User: I have a 64-residue minibinder against a eukaryotic NHP2-like protein 1 homolog.

Target: MTEEVNPKAFPLADAQLTAKIMNLLQQALNYNQLRKGANEATKTLNRGLADIVVLAGDAEPIEILLHLPLLCEDKNVPYVFVRSKQALGRACGVSRPIVACSVTTNEGSQLKSQITSIQQEIERLLV

Starting binder: SRAERIFRKMYRKFKRHGLLDVLREYLEFLAEEAEEMRDDEDVDEEERELYELFIEMRELFESL

The two are predicted to dock like this:
Amino acid sequence: MTEEVNPKAFPLADAQLTAKIMNLLQQALNYNQLRKGANEATKTLNRGLADIVVLAGDAEPIEILLHLPLLCEDKNVPYVFVRSKQALGRACGVSRPIVACSVTTNEGSQLKSQITSIQQEIERLLV
Amino acid sequence: SRAERIFRKMYRKFKRHGLLDVLREYLEFLAEEAEEMRDDEDVDEEERELYELFIEMRELFESL
């Protein structure tokens, strides 16, 4: 049985979208377009540098993340929860759990089409 | 206003997905923290604006 995810983890990526997100995060790391941690995500949002924010739905307490959805809505940045902070940490290239991260903007990036595609999928979750 | 814009965006999305109770919990938690920090002189201007935003959004939700 799948463990229940906190209802505050909205929107939640399904398994297919999660796999696409994890792949994007690994590539963003390689292109220096990844910032790890809730504080770093907040900074990138305030500076207008975030293209996508990814959150972990099993963060405890999840309330430490709740300002991020509001800030994302303010800045028009797509955001999404994935189920596992451990999996998020692995995608971010670290051996510790990560509860939030951001993919940063770069006009000349090779990742632009992949970022755009995932942004559209996240937006469809909210329709 | 900033609060109204954000509130309308989140309200529409959470309502469509049947999650207004979740949105209320978001806003109650954030506004309560903001009220605890309201008179703290160590809070910088950016943080103060964010805390005022949380309080305004809770008020908008309560006005429904």

How does the binder sit?

Model: Its first helix lays Arg2, Arg5, Lys9 and Lys13 against the target's acidic Glu73 and Asp74, and reaches target Phe10 and the C-terminus. The second runs past target Pro7, Lys8, Glu63 and Leu66, while the third covers target His67 and Leu70. These structures are model-generated, and every effect on binding is computed from them rather than measured.

User: So if I introduce E46D, does binding go down?

Model: No, predicted binding holds steady. Binder Glu46, in helix 3, only grazes target Asn46, and the shorter aspartate has no consistent contact, so there seems little to lose. The starting sequence remains the working design.

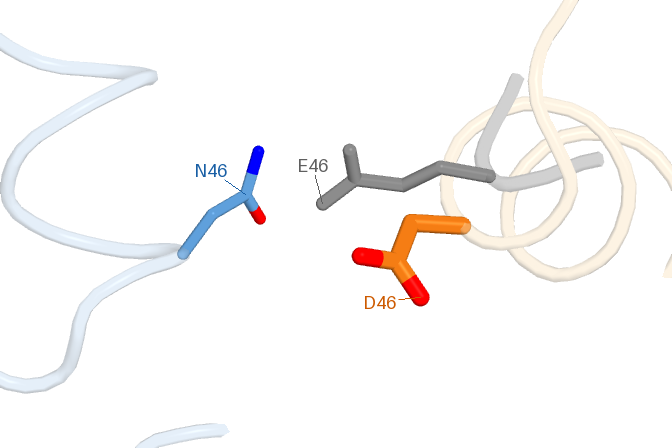
E46D beside target Asn46, with the old side chain gray, the new one orange and the target residue blue. These views use one predicted model apiece and draw its polar contacts as dashes; only those that persist from model to model count as bonds in the text.

User: Would the L30V candidate be preferred over the working design?

Model: No, the working design is predicted to bind better. Binder Leu30, in helix 2, rests against target Leu66 and His67. Valine keeps only Leu66, probably because it is too short to span both.

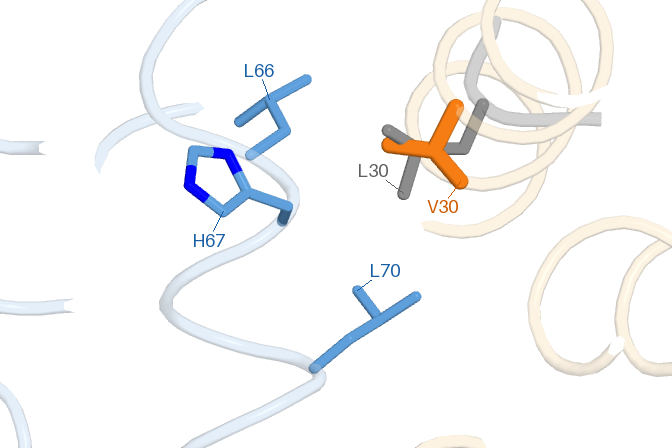
L30V with target Leu66, His67 and Leu70.

User: Does R2W strengthen binding?

Model: No, modelled binding gets weaker. Binder Arg2 forms a salt bridge with target Asp74. Tryptophan touches that aspartate and hydrogen-bonds to it, but cannot pair with its charge, which may explain the loss. Binder His17 also loses its packing against target Leu126.

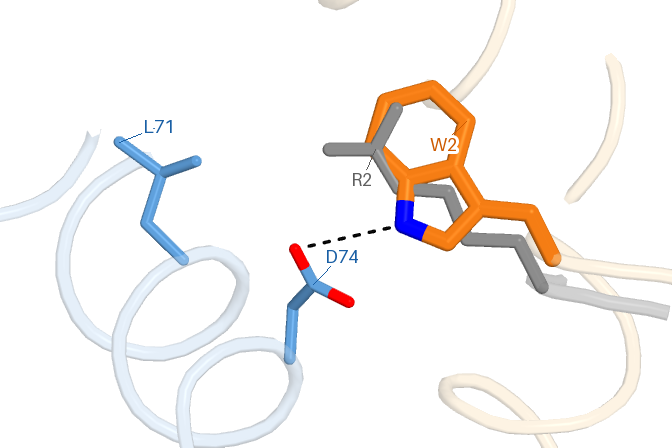
R2W with target Leu71 and Asp74.

User: Is the M57F candidate worse at binding than the working design?

Model: Yes, it is predicted to be far worse. Both side chains meet target Leu70 from helix 3, so that contact doesn't explain the drop. A rigid ring may fit poorly where flexible methionine can adapt.

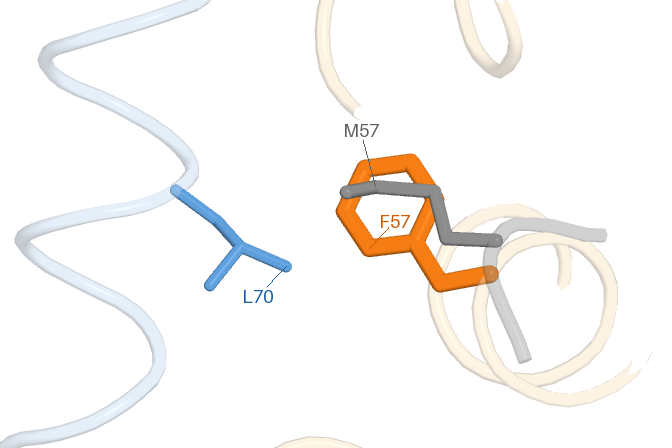
M57F with target Leu70.

User: Does L30W favor binding or disfavor it?

Model: The prediction disfavors it. Tryptophan trades leucine's contacts with target Leu66 and His67 for packing and a backbone hydrogen bond at target Glu63. With valine also falling short, this site appears to suit leucine's intermediate size.

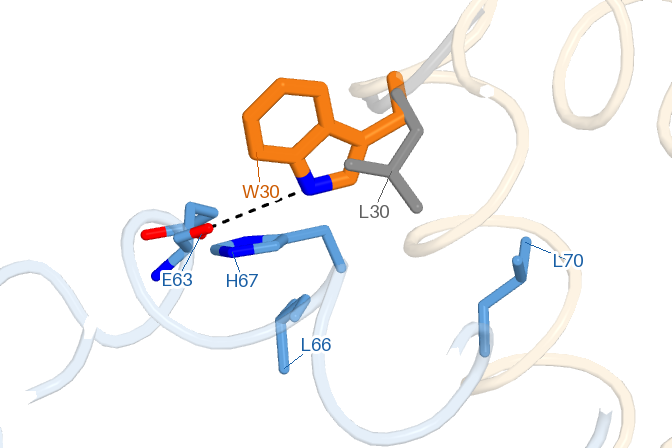
L30W with target Glu63, Leu66, His67 and Leu70.

User: Does the M10R candidate retain less affinity than the working design?

Model: Yes, its computed affinity is far lower. Binder Met10, in helix 1, lies against target Leu70 and Glu73. Arginine keeps both, adding a salt bridge to Glu73 and a hydrogen bond to target Tyr79. However, binder Lys9 loses its own bridge to Glu73, and binder Lys13 its packing there. Arginine may be competing with its neighbors while bringing charge onto a hydrophobic patch.

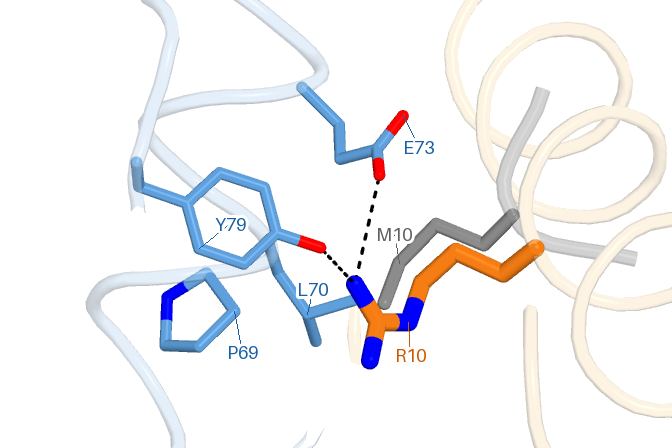
M10R with target Pro69, Leu70, Glu73 and Tyr79.

User: If I introduce I6A, does binding go down?

Model: Yes, it is expected to drop. Binder Ile6, in helix 1, sits against target Asp74. Alanine does too, but presumably fills the space less fully. The working design is still the starting sequence.

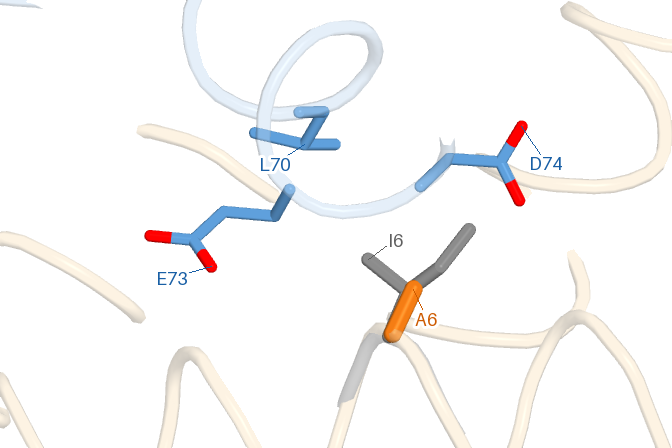
I6A with target Leu70, Glu73 and Asp74.

User: Would Y26S be preferred for engaging the target?

Model: Yes, it is predicted to bind better, and becomes the working design. Binder Tyr26, in helix 2, contacts target Lys8, Leu66 and Pro69 and hydrogen-bonds to the Lys8 backbone. Serine merely brushes Lys8 and Leu66, and binder Glu25 loses its packing and salt bridge with Lys8. These losses don't explain the gain, though removing a bulky ring might let the helices settle more comfortably.

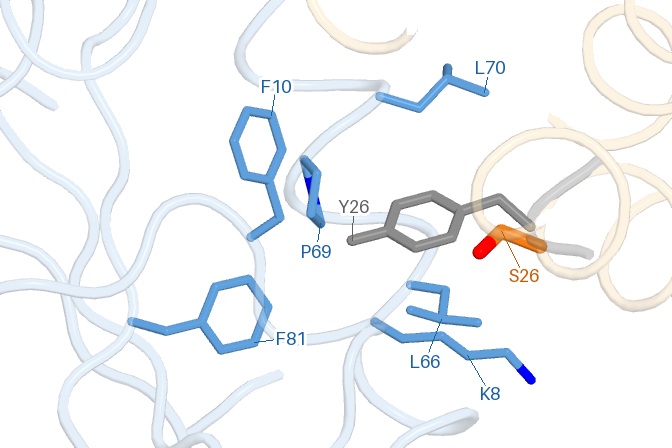
Y26S with target Lys8, Phe10, Leu66, Pro69, Leu70 and Phe81.

User: With Ser26 in the binder, does E46D strengthen binding?

Model: No, computed binding stays about the same. Either acid only skims target Asn46, and the working design keeps Glu46.

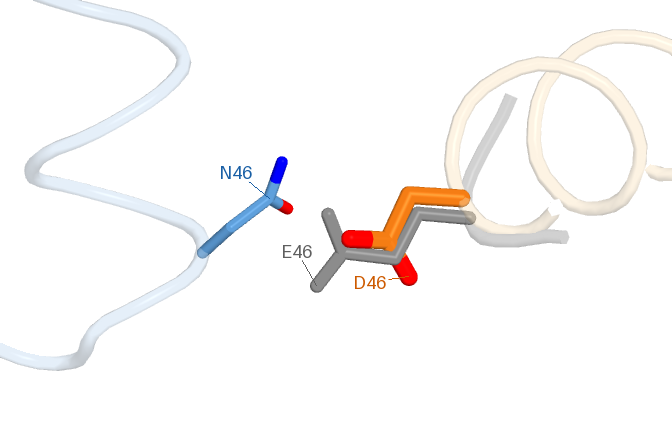
E46D with target Asn46.

User: Is I6V+F14Y worse at binding than the working design?

Model: No, it is predicted to be better, and both helix 1 substitutions carry forward. Valine touches target Leu70 and Asp74, as isoleucine does in this background. Tyrosine adds a hydroxyl while preserving phenylalanine's aromatic contact with target Phe10. The unchanged contacts offer no explanation, and neither substitution can be credited alone.

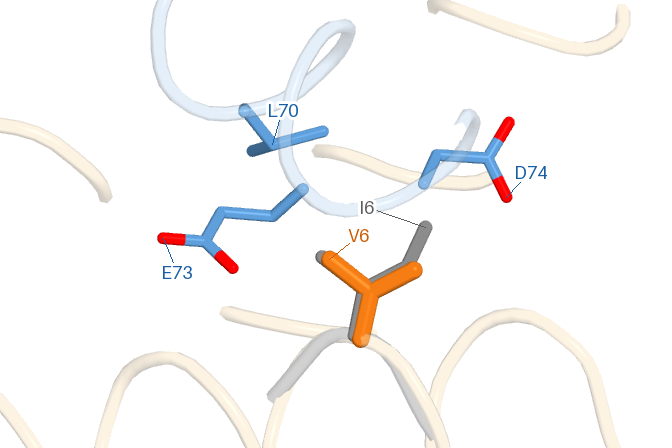
I6V with target Leu70, Glu73 and Asp74.

User: Does F54M favor binding or disfavor it?

Model: It favors predicted binding, so Met54 joins the working design. Like phenylalanine, methionine reaches from helix 3 to target His67 and Leu70, while binder Val6 loses its Leu70 contact. A flexible chain may follow this surface better, although the contacts don't establish that.

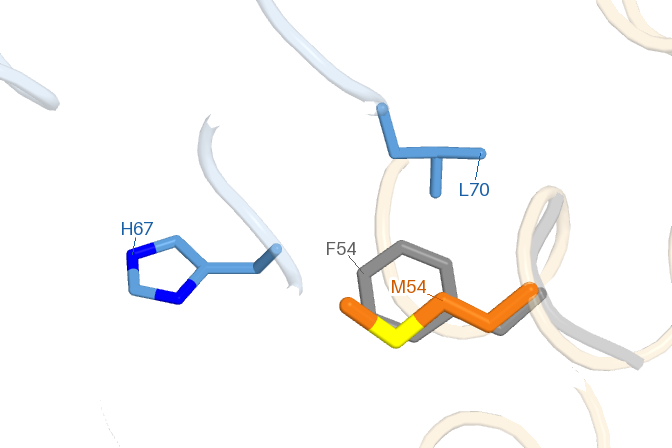
F54M with target His67 and Leu70.

User: Does the V6Y candidate retain less affinity?

Model: Yes, it is predicted to retain far less. Binder Val6 rests on target Asp74, whereas the tyrosine candidate cannot be placed reliably, leaving its contacts unknown. The ring may be too large for this site.

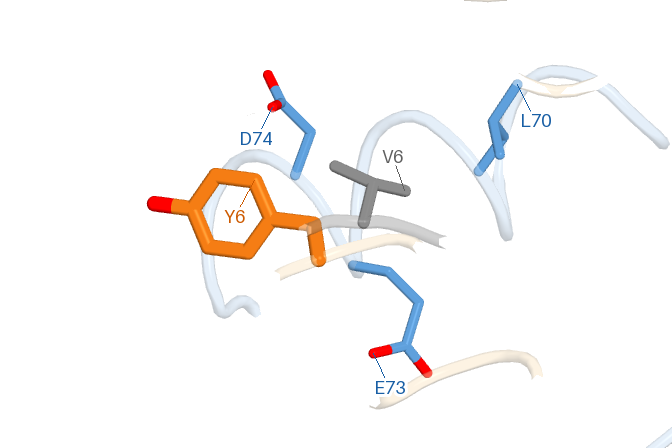
V6Y with target Leu70, Glu73 and Asp74.

User: So if I introduce E25H, does binding go down?

Model: No, modelled binding is essentially unchanged. Binder Glu25, in helix 2, now hardly reaches target Lys8, and histidine does likewise, so the charge seems to matter little. Glu25 stays.

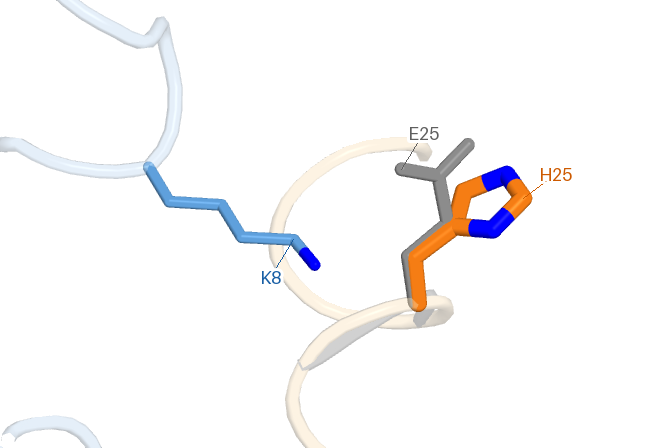
E25H with target Lys8.

User: Would V22I+E41P be preferred over the working design?

Model: No, neither design is predicted to bind better. At binder position 22, in helix 2, the larger isoleucine meets target Pro7 and Lys8 just as valine does. Binder position 41 lies in a loop, with no lasting target contact as glutamate or proline. Neither substitution is kept.

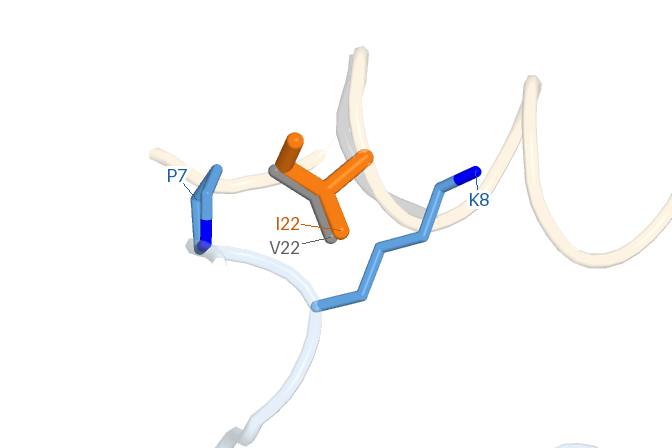
V22I with target Pro7 and Lys8.

User: Does V22I+F29Y strengthen binding?

Model: No, expected binding stays about level, and the working design stands. Isoleucine again matches valine's contacts with target Pro7 and Lys8. Further along helix 2, either ring at binder position 29 leans on target Glu63, and tyrosine's hydroxyl gains no hydrogen bond to the target.

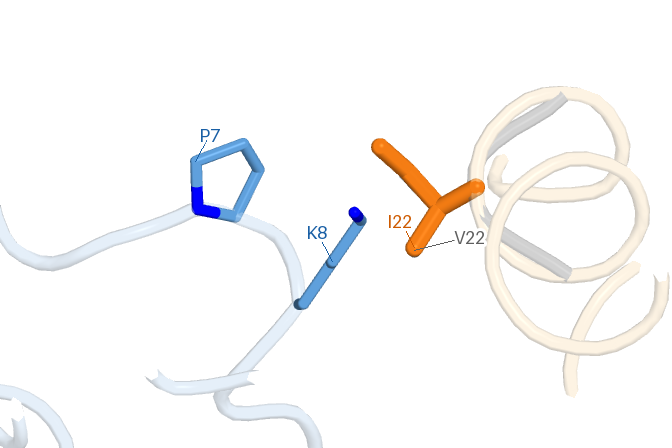
V22I beside target Pro7 and Lys8.

User: Is Y14E+R16L worse at binding than the working design?

Model: Yes, it is predicted to be much worse. In helix 1, binder Tyr14 contacts target Phe10 and binder Arg16 contacts target Val127. The candidate has no dependable placement from which to read new contacts. Replacing an aromatic ring with an acid beside Phe10 could be costly, but the two substitutions' effects cannot be separated.

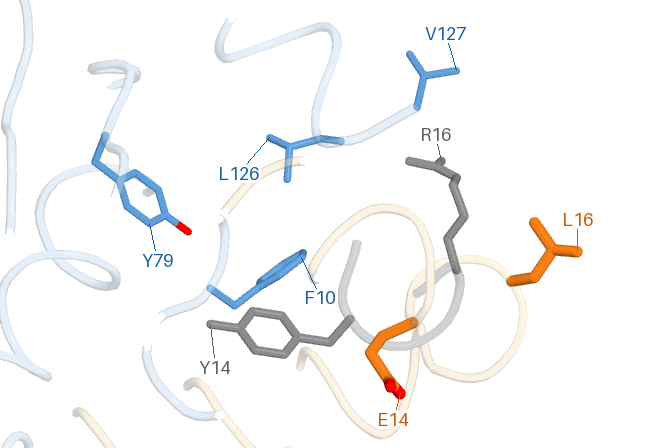
Y14E+R16L laid onto the working design's pose, with target Phe10, Tyr79, Leu126 and Val127.

User: Which design comes out best overall?

Model: The one carrying I6V+F14Y+Y26S+F54M. It is predicted to bind far better than the start, with a confidently modelled interface.

Final binder: SRAERVFRKMYRKYKRHGLLDVLRESLEFLAEEAEEMRDDEDVDEEERELYELMIEMRELFESL

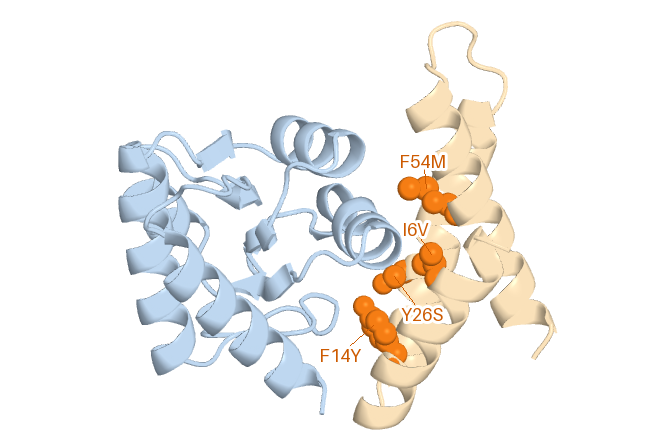
The whole final complex, with the target pale blue, the binder pale orange and side chains that differ from the start as orange spheres.

User: What does this target want from a binder?

Model: The predictions favor positive side chains at binder positions 2, 5, 9 and 13, facing target Glu73 and Asp74, although only position 2 is probed directly. Over target Leu66, His67 and Leu70, they favor aliphatic side chains: binder Met10, Leu30, Met54 and Met57, supported by Leu50 and Leu53. Binder Tyr14, His17 and Leu19 gather around target Phe10, and binder Arg16 meets target Val127.

Elsewhere on the binder, they favor a modest branched residue at 6 and serine over tyrosine at 26, while tolerating the substitutions tried at 22, 25, 29, 41 and 46. They argue against large rings at 2, 6, 30 and 57, shrinking to alanine at 6 or valine at 30, and the Y14E+R16L pair. They also disfavor arginine at 10, where a new salt bridge comes with the loss of a neighbor's.